# Refining a Minibinder Against RecX

The target was the bacterial regulatory protein RecX.

Target sequence: MTAKAAVNPVAAAFRFLAIRSHGISELKAKLKRKGFDDDAVISAVNHLIEIDAVNDERFAFEFAASRLRNKNWGPRKVAAELAARGVSQEIIGRVAGGVTHEREAELVKEALTKWFKKTACSTPLDRKAFAKAVRHLTGRGFGLDVTLDALRRLGDDEAS

Starting binder sequence: MKSPEEALKEAQEALEKHNVSPRTAEILERMARKFERTPALSEKIRQKLKKAFEEFAEVIEEEA

Co-folded model of the target and the binder:
Amino acid sequence: MTAKAAVNPVAAAFRFLAIRSHGISELKAKLKRKGFDDDAVISAVNHLIEIDAVNDERFAFEFAASRLRNKNWGPRKVAAELAARGVSQEIIGRVAGGVTHEREAELVKEALTKWFKKTACSTPLDRKAFAKAVRHLTGRGFGLDVTLDALRRLGDDEAS
Amino acid sequence: MKSPEEALKEAQEALEKHNVSPRTAEILERMARKFERTPALSEKIRQKLKKAFEEFAEVIEEEA
């Protein structure tokens, strides 16, 4: 007997899903790379959607939760990465747009704490370090207003 | 001819028999929850879930 072959695209999809969560577009692409023709891929993915084995909204919420909590990404970066993965703008709006200003402020504060430890900067930040922190946090997808507020409250207290 | 309920039970038994990852267990639990929480499922969906339970059990056995 040669190596085991995937009998059908649904079984192949379950093997992919067992490793990690997938969005619909990625799952289709992986099934095509496995050699299933377009009609077989479409039929299998539609089947998996109907039985709730794959769901872009569930994928997007899980993706966002992981990145916001564990990678210190801001919601703008989460939105961009979900879009790159083929998730609809409607779902992205609910997932990334659902991050409240208060929640984003908490997340940026956590990211800022990590940045302080990495850079070993003392407070208050000088203007050069402040600008660098702004670029770092906004580059991770945090909004400018929430970033500036966090930095002014924690490190760059020129009012003290 | 196996009922969808029997196919689910066999997939659950395969899951317990093998030391599978939490993710593999989560996939089956989600499909089972859909099956159990929607008692007025159309026969079309019930047969799709039956086939999914059978395919999932085979995936578990092959990966073990």
């Amino acid at each position: 007997m040669t190596a085991k072959a995937a009998v059908n695209p649904v079984a192949a999809a379950f093997r992919f899903l067992a490793i990690r969560s997938h969005g619909i577009s990625e799952l289709k692409a992986k099934l095509k790379r496995k050699g299933f023709d377009d009609d077989a891929v479409i039929s299998a993915v539609n089947h998996l959607i109907e039985i709730d084995a794959v769901n872009d909204e569930r994928f997007a919420f899980e993706f966002a939760a992981s990145r916001l909590r564990n990678k210190n990404w801001g919601p703008r970066k989460v939105a961009a990465e979900l879009a790159a993965r083929g998730v609809s703008q409607e779902i992205i709006g609910r997932v990334a747009g659902g991050v409240t200003h208060e929640r984003e402020a908490e997340l940026v504060k956590e990211a800022l704490t990590k940045w302080f430890k990495k850079t070993a900067c003392s407070t208050p930040l000088d203007r050069k370090a402040f600008a660098k922190a702004v670029r770092h946090l906004t580059g991770r997808g945090f909004g400018l207003d929430v970033t500036l507020d966090a930095l002014r409250r924690l490190g760059d207290d020129e009012a003290s | 001819m196996k009922s969808p309920e029997e196919a689910l039970k066999e997939a659950q038994e395969a899951l317990e028999k093998h030391n599978v990852s939490p993710r593999t267990a989560e996939i089956l639990e989600r499909m089972a929850r859909k099956f159990e929480r929607t008692p007025a499922l159309s026969e079309k969906i019930r047969q799709k879930l039956k086939k999914a339970f059978e395919e999932f059990a085979e995936v578990i056995e092959e990966e073990a």

All structures and binding effects described here were computed rather than measured, so experiments might tell a different story.

## 1. E58Q

Binder E58, on helix 3, had no steady contact with the target. The prediction was that E58Q strengthened binding, and this mutant became the running best. Q58 made no lasting contact either, so the contacts did not explain the gain. Removing a negative charge from a glutamate-rich stretch of helix may have eased repulsion within the binder.

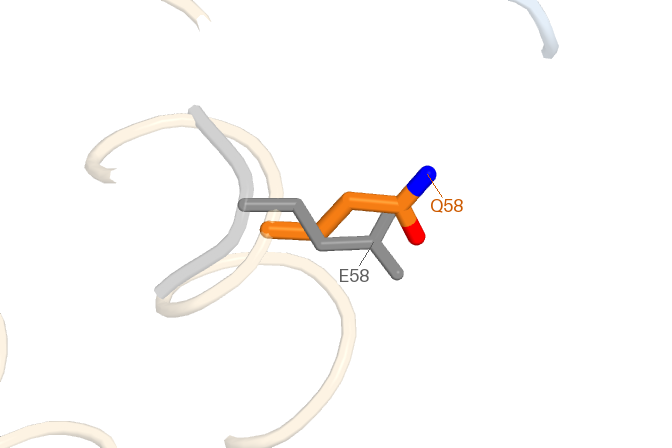
Close-up of E58Q, with the old side chain gray and the new one orange; target residues, blue in other close-ups, are too distant to appear. These views use one predicted model apiece and draw its polar contacts as dashes; some don't hold up in repeat predictions, and the text doesn't count them.

## 2. R23H

Binder R23, on helix 2, lay against target A18, R20 and S21. The R23H mutant was expected to bind on par with the running best and was set aside. H23 kept those neighbors and hydrogen-bonded to the backbone of target L17, while binder R30 gained a salt bridge to target E62. The compact ring apparently covered this patch about as well as the long arginine.

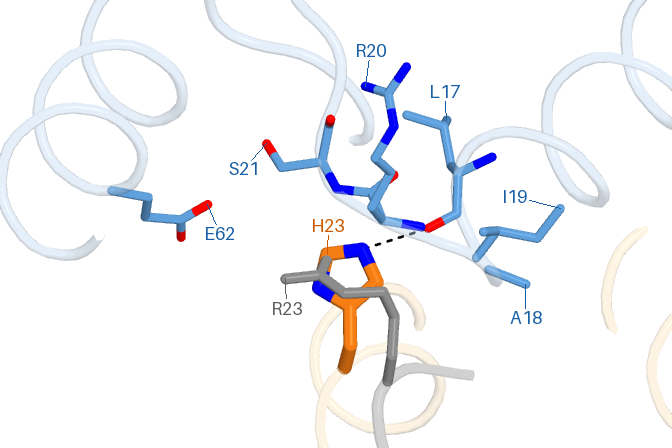
R23H beside target L17 through S21 and target E62.

## 3. K48L

Binder K48, on helix 3, rested against target H47 and E50 and formed a salt bridge with the latter. The model said that K48L weakened the interface, so lysine stayed.

Leucine still touched both residues, and its backbone hydrogen-bonded to target H47, but it could not pair with a charge. Elsewhere, binder A52 met target F14, and binder E63 lost its salt bridge to target R15. The lost charge pairing may have outweighed the new contacts in this particular sequence.

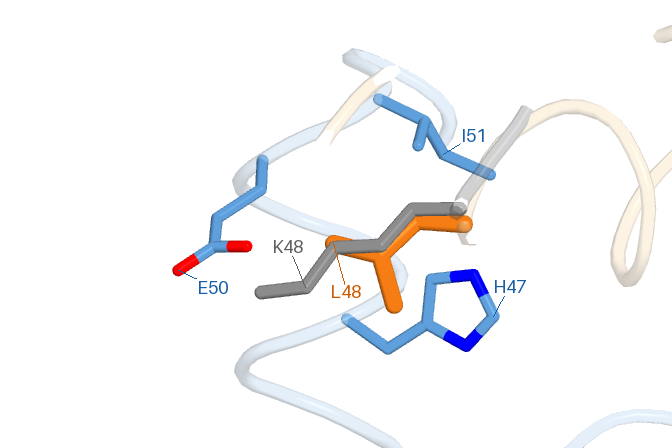
K48L with target H47, E50 and I51.

## 4. L28I

Binder L28, on helix 2, made no consistent contact with the target. L28I amounted to a large downgrade in predicted binding and was dropped.

I28 also stayed off the target, but binder I27 lost touch with target F14 and A18, and binder V59 with target A11. New contacts from the binder's K48 backbone to target H47, and from binder A52 to target F14, did not compensate. Isoleucine branches closer to the backbone than leucine, which may have disturbed how the binder's helices fitted together.

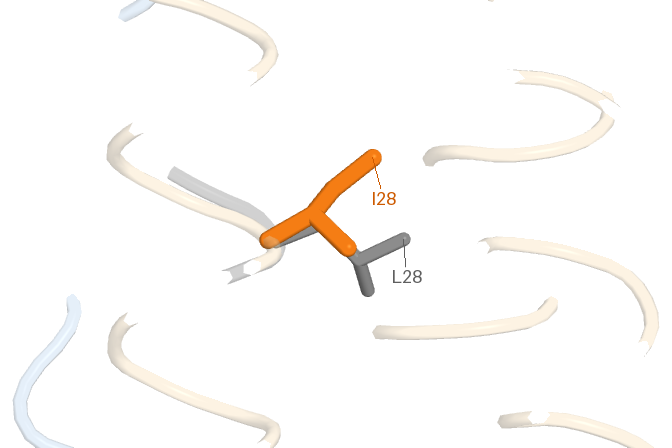
L28I, with no target residue near enough to be drawn.

## 5. F56L

Binder F56, on helix 3, leaned on target F14. Following F56L, the binder was predicted to hold the target more tightly, and the substitution joined E58Q in the running best.

L56 kept the contact with target F14. Binder S21 gained a hydrogen bond to the backbone of target A18, and the binder's K48 backbone gained one to target H47, although binder I27 parted from target A18. A smaller hydrophobic side chain perhaps let the helices settle more comfortably around the target's ring.

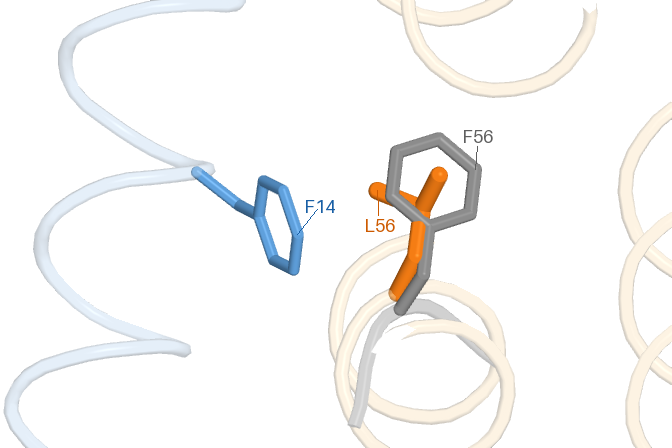
F56L next to target F14.

## 6. M31Y

Binder M31, on helix 2, nestled against target F14 and I51. The forecast was that M31Y greatly weakened binding, and methionine was retained. The model could not place this mutant on the target with confidence, so its contacts could not be read. A rigid ring with a polar tip plausibly did not fit where flexible methionine had followed the hydrophobic surface.

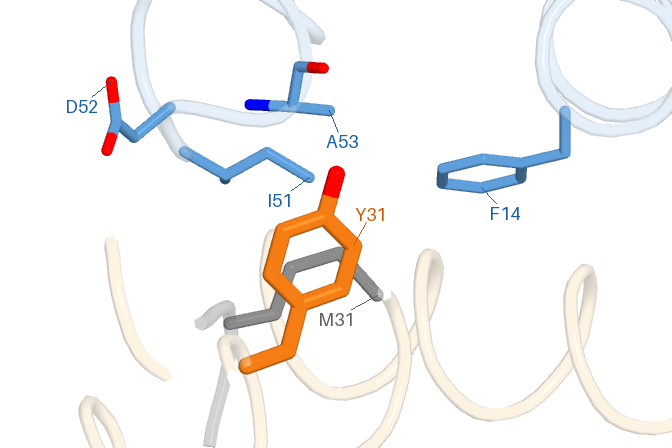
M31Y with target F14, I51, D52 and A53.

## 7. I45M

Binder I45, on helix 3, only grazed target E50. The I45M mutant showed computed binding comparable to the running best and was not kept. M45 made fuller contact with target E50, while the backbone hydrogen bond from binder K48 to target H47 disappeared. These changes may have canceled out, or nonpolar contact with a glutamate may simply have been worth little.

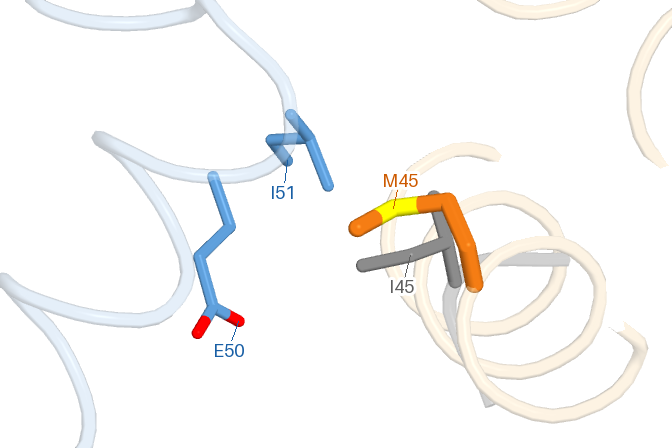
I45M near target E50 and I51.

## 8. R23H/E55T

In the running best, binder R23 touched target A18 and S21 and formed a salt bridge with target E62. Binder E55, on helix 3, hydrogen-bonded to target N8 and also lay against target V10 and F14. According to the model, R23H/E55T strengthened the interface, and both substitutions were carried forward with E58Q and F56L.

H23 contacted target A18, I19 and R20, T55 contacted target V10, A11 and F14, and binder M31 reached target A53. Threonine, small and bearing a methyl group, probably suited its nonpolar surroundings better than glutamate. The earlier neutral result for R23H pointed toward E55T, but E55T was never tried alone, so the credit belonged to the pair.

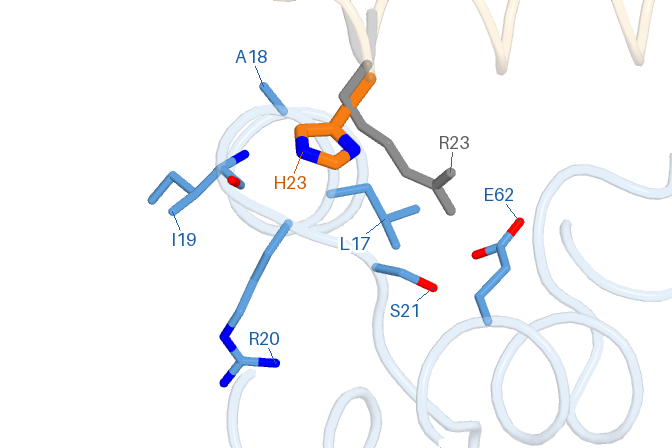
The R23H substitution with target L17 through S21 and target E62.

## 9. L41K/L49F

Binder L41 sat in a loop without steady target contact, while binder L49, on helix 3, touched target I51. L41K/L49F came out as a neutral change for predicted binding and was not adopted.

K41 remained unengaged, and F49 still met target I51. Binder I27 gained target A53, and binder K34 shifted from target I51 to D52. The larger ring seemed to rearrange nearby contacts without improving on them.

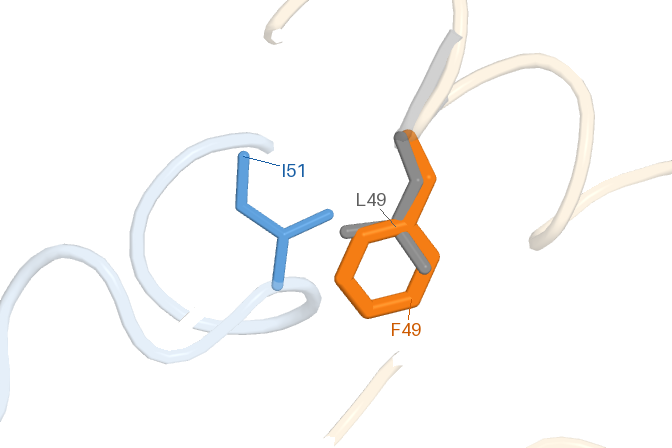
The L49F substitution beside target I51.

## 10. K48L/L49F

Binder K48 lay against target H47 and E50, with a backbone hydrogen bond to the first and a salt bridge to the second. Binder L49 touched target I51. After K48L/L49F, the binder was expected to bind about as tightly as the running best, which stayed unchanged.

Of those interactions, only the salt bridge vanished. Binder I27 gained target A53, and binder K34 left target I51 to hydrogen-bond with the backbone of target E50. Unlike in mutant 3, losing the lysine carried no evident cost, suggesting that its value depended on the surrounding sequence.

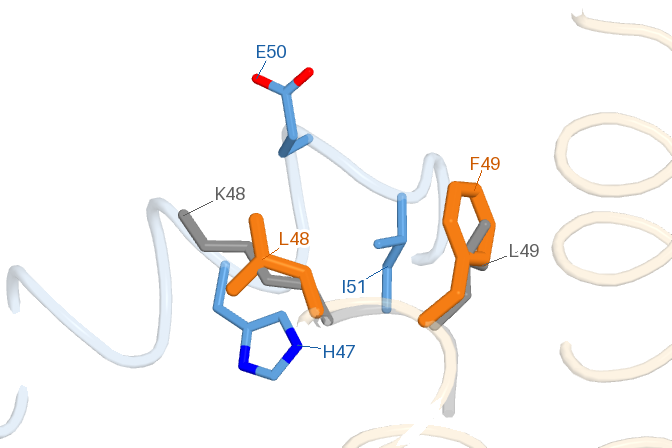
K48L/L49F with target H47, E50 and I51.

## 11. A52E

Binder A52, on helix 3, lightly brushed target F14, H47 and I51. The expectation from the model was that A52E weakened binding, so alanine stayed.

E52 pressed against all of these and target V10, and hydrogen-bonded to target H47, while the binder's K48 backbone lost its own bond to that histidine. Placing a charge among mostly nonpolar residues means stripping water from it, which probably cost more than the extra contacts returned.

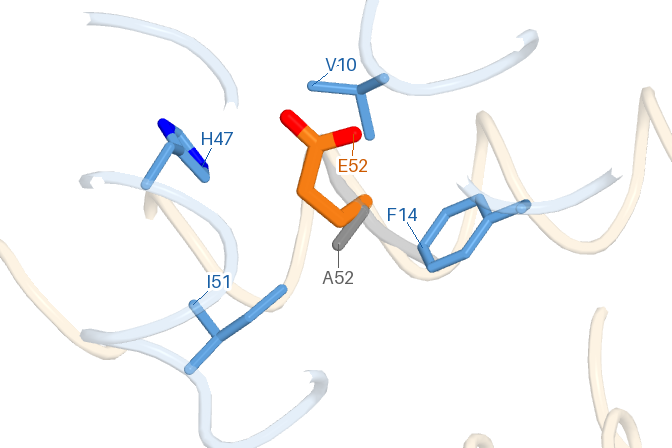
A52E among target V10, F14, H47 and I51.

## 12. A52F

The same binder alanine, just within reach of target F14, H47 and I51, was next replaced by phenylalanine. The A52F mutant was predicted to bind far more weakly than the running best and was discarded.

F52 reached target L48, I51 and A53, while binder M31 and T55 both lost target F14. Binder T24 now met that ring, and binder R30 and K34 engaged target D52. This reshuffling suggested that the bulky side chain had forced the binder out of position. Together with A52E, it implied that size mattered here even without a charge.

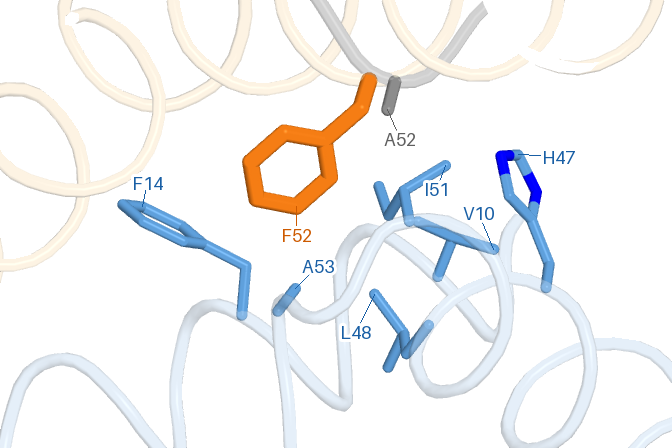
A52F among target V10, F14, H47, L48, I51 and A53.

## 13. K44R

Binder K44, on helix 3, had no stable partner on the target. The model indicated that K44R left the interface about as strong as before, and the running best stood. R44 formed a salt bridge with target E50. That glutamate was already paired with binder K48, so another positive partner may have had little to add.

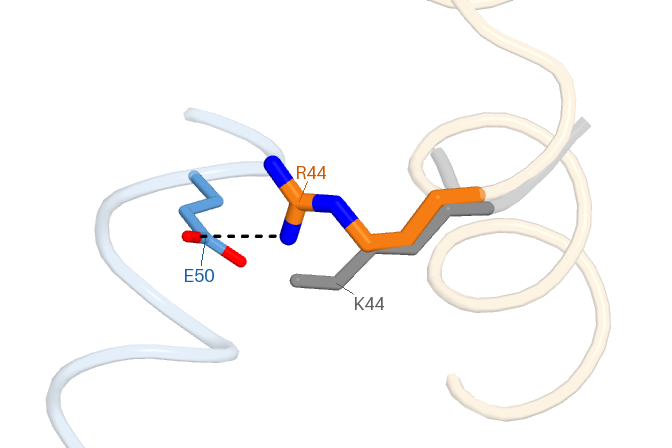
K44R next to target E50.

## 14. H23W/E26Q

On helix 2, binder H23 touched target A18, I19 and R20, and binder E26 sat near the like charge of target E62. H23W/E26Q was best read as neutral for modelled binding and was not retained.

W23 kept the histidine's contacts and added target S21, while Q26 only skimmed target E62. A larger ring and the removal of a likely repulsion together brought no clear gain, perhaps because both sites remained open to water.

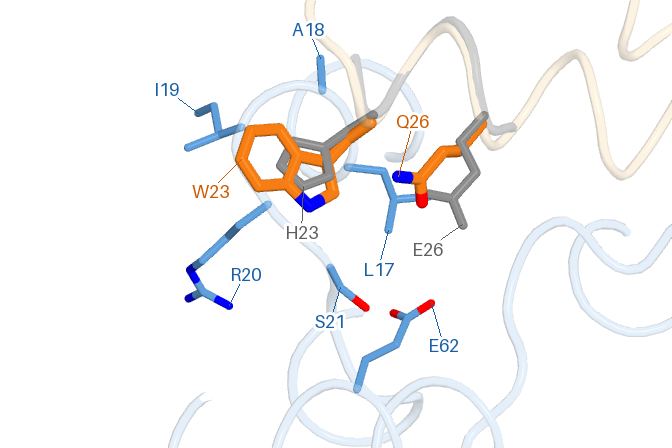
H23W/E26Q with target L17 through S21 and target E62.

## 15. H23Q/A52R

Binder H23 lay along target A18, I19 and R20, and binder A52 made glancing contact with target F14, H47 and I51. Following H23Q/A52R, the binder was computed to bind much less tightly, and the pair was rejected.

Q23 kept only target A18. R52 contacted target V10, H47 and I51, hydrogen-bonding to the histidine. Binder K48 lost its backbone bond to target H47 and its close fit against target E50, which binder K34 now engaged, and binder M31 lost target A53. Crowding at position 52 would fit the glutamate and phenylalanine results, although a contribution from H23Q could not be excluded.

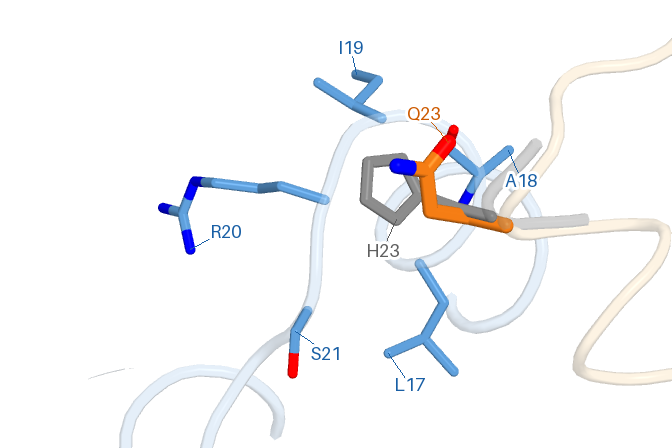
The H23Q substitution beside target L17 through S21.

## 16. K48L

K48L was tried alone again, now in a binder carrying F56L and R23H/E55T. Binder K48 touched target H47 and E50 and paired with the glutamate's charge. The prediction this time was that K48L left binding essentially unchanged, and lysine was kept.

Leucine preserved both contacts and the backbone hydrogen bond to target H47, while binder K44 took over the salt bridge to target E50. That handover may have cushioned the loss, though mutant 10 had tolerated leucine without it.

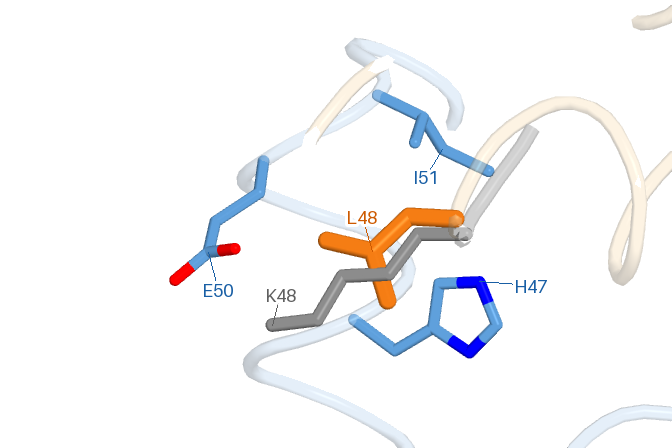
K48L alongside target H47, E50 and I51.

## 17. E62D

Binder E62, near the end of helix 3, formed a salt bridge with target R15. The E62D mutant was expected to roughly match the running best in binding and was passed over. D62 made the same salt bridge, presumably because the long, flexible arginine could accommodate a shorter acid.

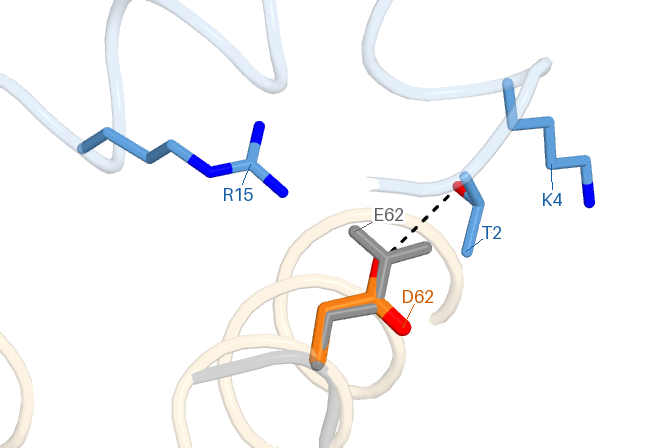
Binder E62D with target T2, K4 and R15.

## 18. L49F

Binder L49 rested on target I51. By the model's account, L49F alone left the strength of the interface intact, and leucine remained. F49 held the same contact, while binder I27 gained target A53 and binder K34 lost target I51. As in mutants 9 and 10, either hydrophobic side chain seemed adequate for covering the target's isoleucine.

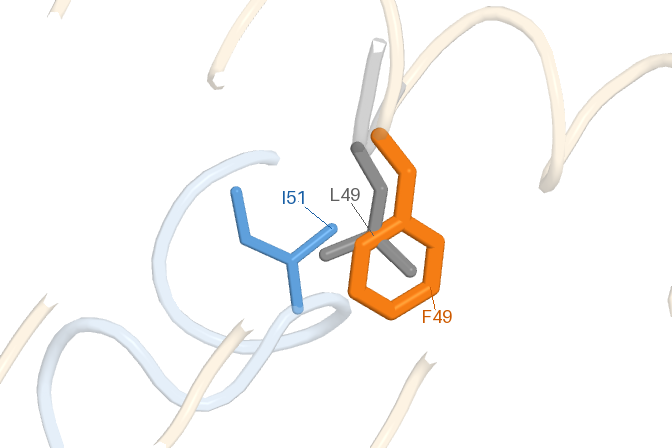
L49F next to target I51.

## 19. R30N/E62K

Binder R30, on helix 2, lay against target R58 despite their shared positive charge, and binder E62 paired with target R15. R30N/E62K counted as a neutral change for predicted binding and was not carried forward.

N30 still touched target R58, but K62 had no steady partner. Binder V59 lost target R15, and binder I45 gained target E50. Relief of repulsion may have offset the lost salt bridge, or neither may have mattered much.

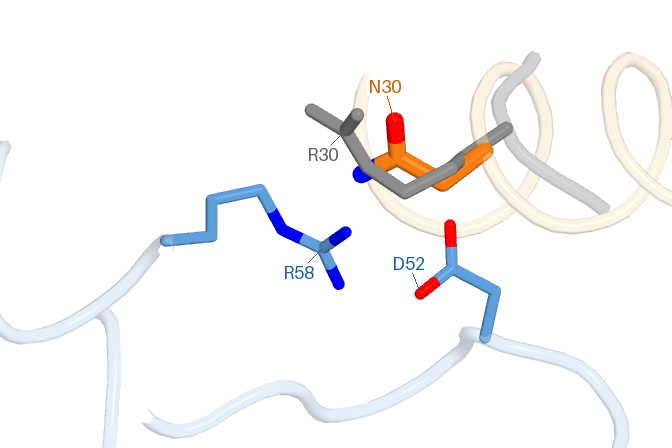
The R30N substitution with target D52 and R58.

## The final design

The overall best was mutant 8, which carried R23H/E55T/F56L/E58Q. It was predicted to bind far better than the starting design, and its interface was modelled with confidence.

Final binder sequence: MKSPEEALKEAQEALEKHNVSPHTAEILERMARKFERTPALSEKIRQKLKKAFETLAQVIEEEA

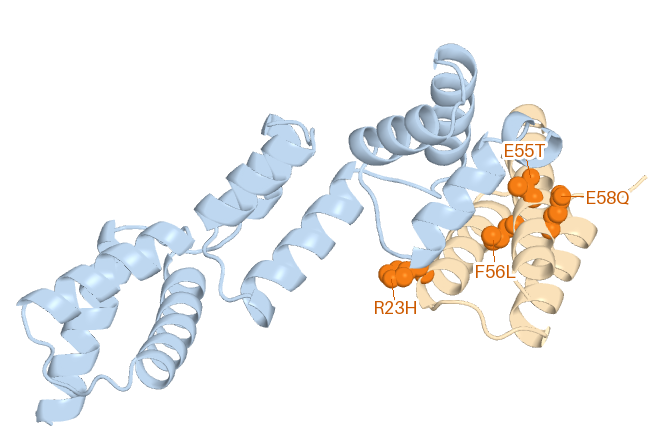
The whole final complex, with the target pale blue, the binder pale orange and the side chains that differ from the start as orange spheres.

## What RecX wanted from a binder

The predictions favored a closely fitting, largely nonpolar surface over target F14 and I51. Binder I27, M31, T55 and L56 surrounded F14, while binder M31, K34 and L49 covered I51, and binder T55 and V59 extended the surface to target A11. On the binder, the preferred choices were flexible methionine at 31, small alanine at 52 and leucine over phenylalanine at 56, with either of those last two acceptable at 49. Threonine at 55 was favored together with histidine at 23, which lay along target A18 to R20. Glutamine at 58 was favored without any steady target contact.

Around this core, binder K48 paired with target E50, and binder E62 and E63 with target R15. The predictions were more forgiving here: an added salt bridge brought no clear gain, and a shorter acid served equally well at binder position 62. Lysine remained the safer choice at 48, since leucine was harmful in one background and merely neutral in another.

The changes to avoid, as far as the predictions went, were a large or charged side chain at binder position 52, tyrosine at 31 and isoleucine at 28, even though that last position had no steady contact with the target.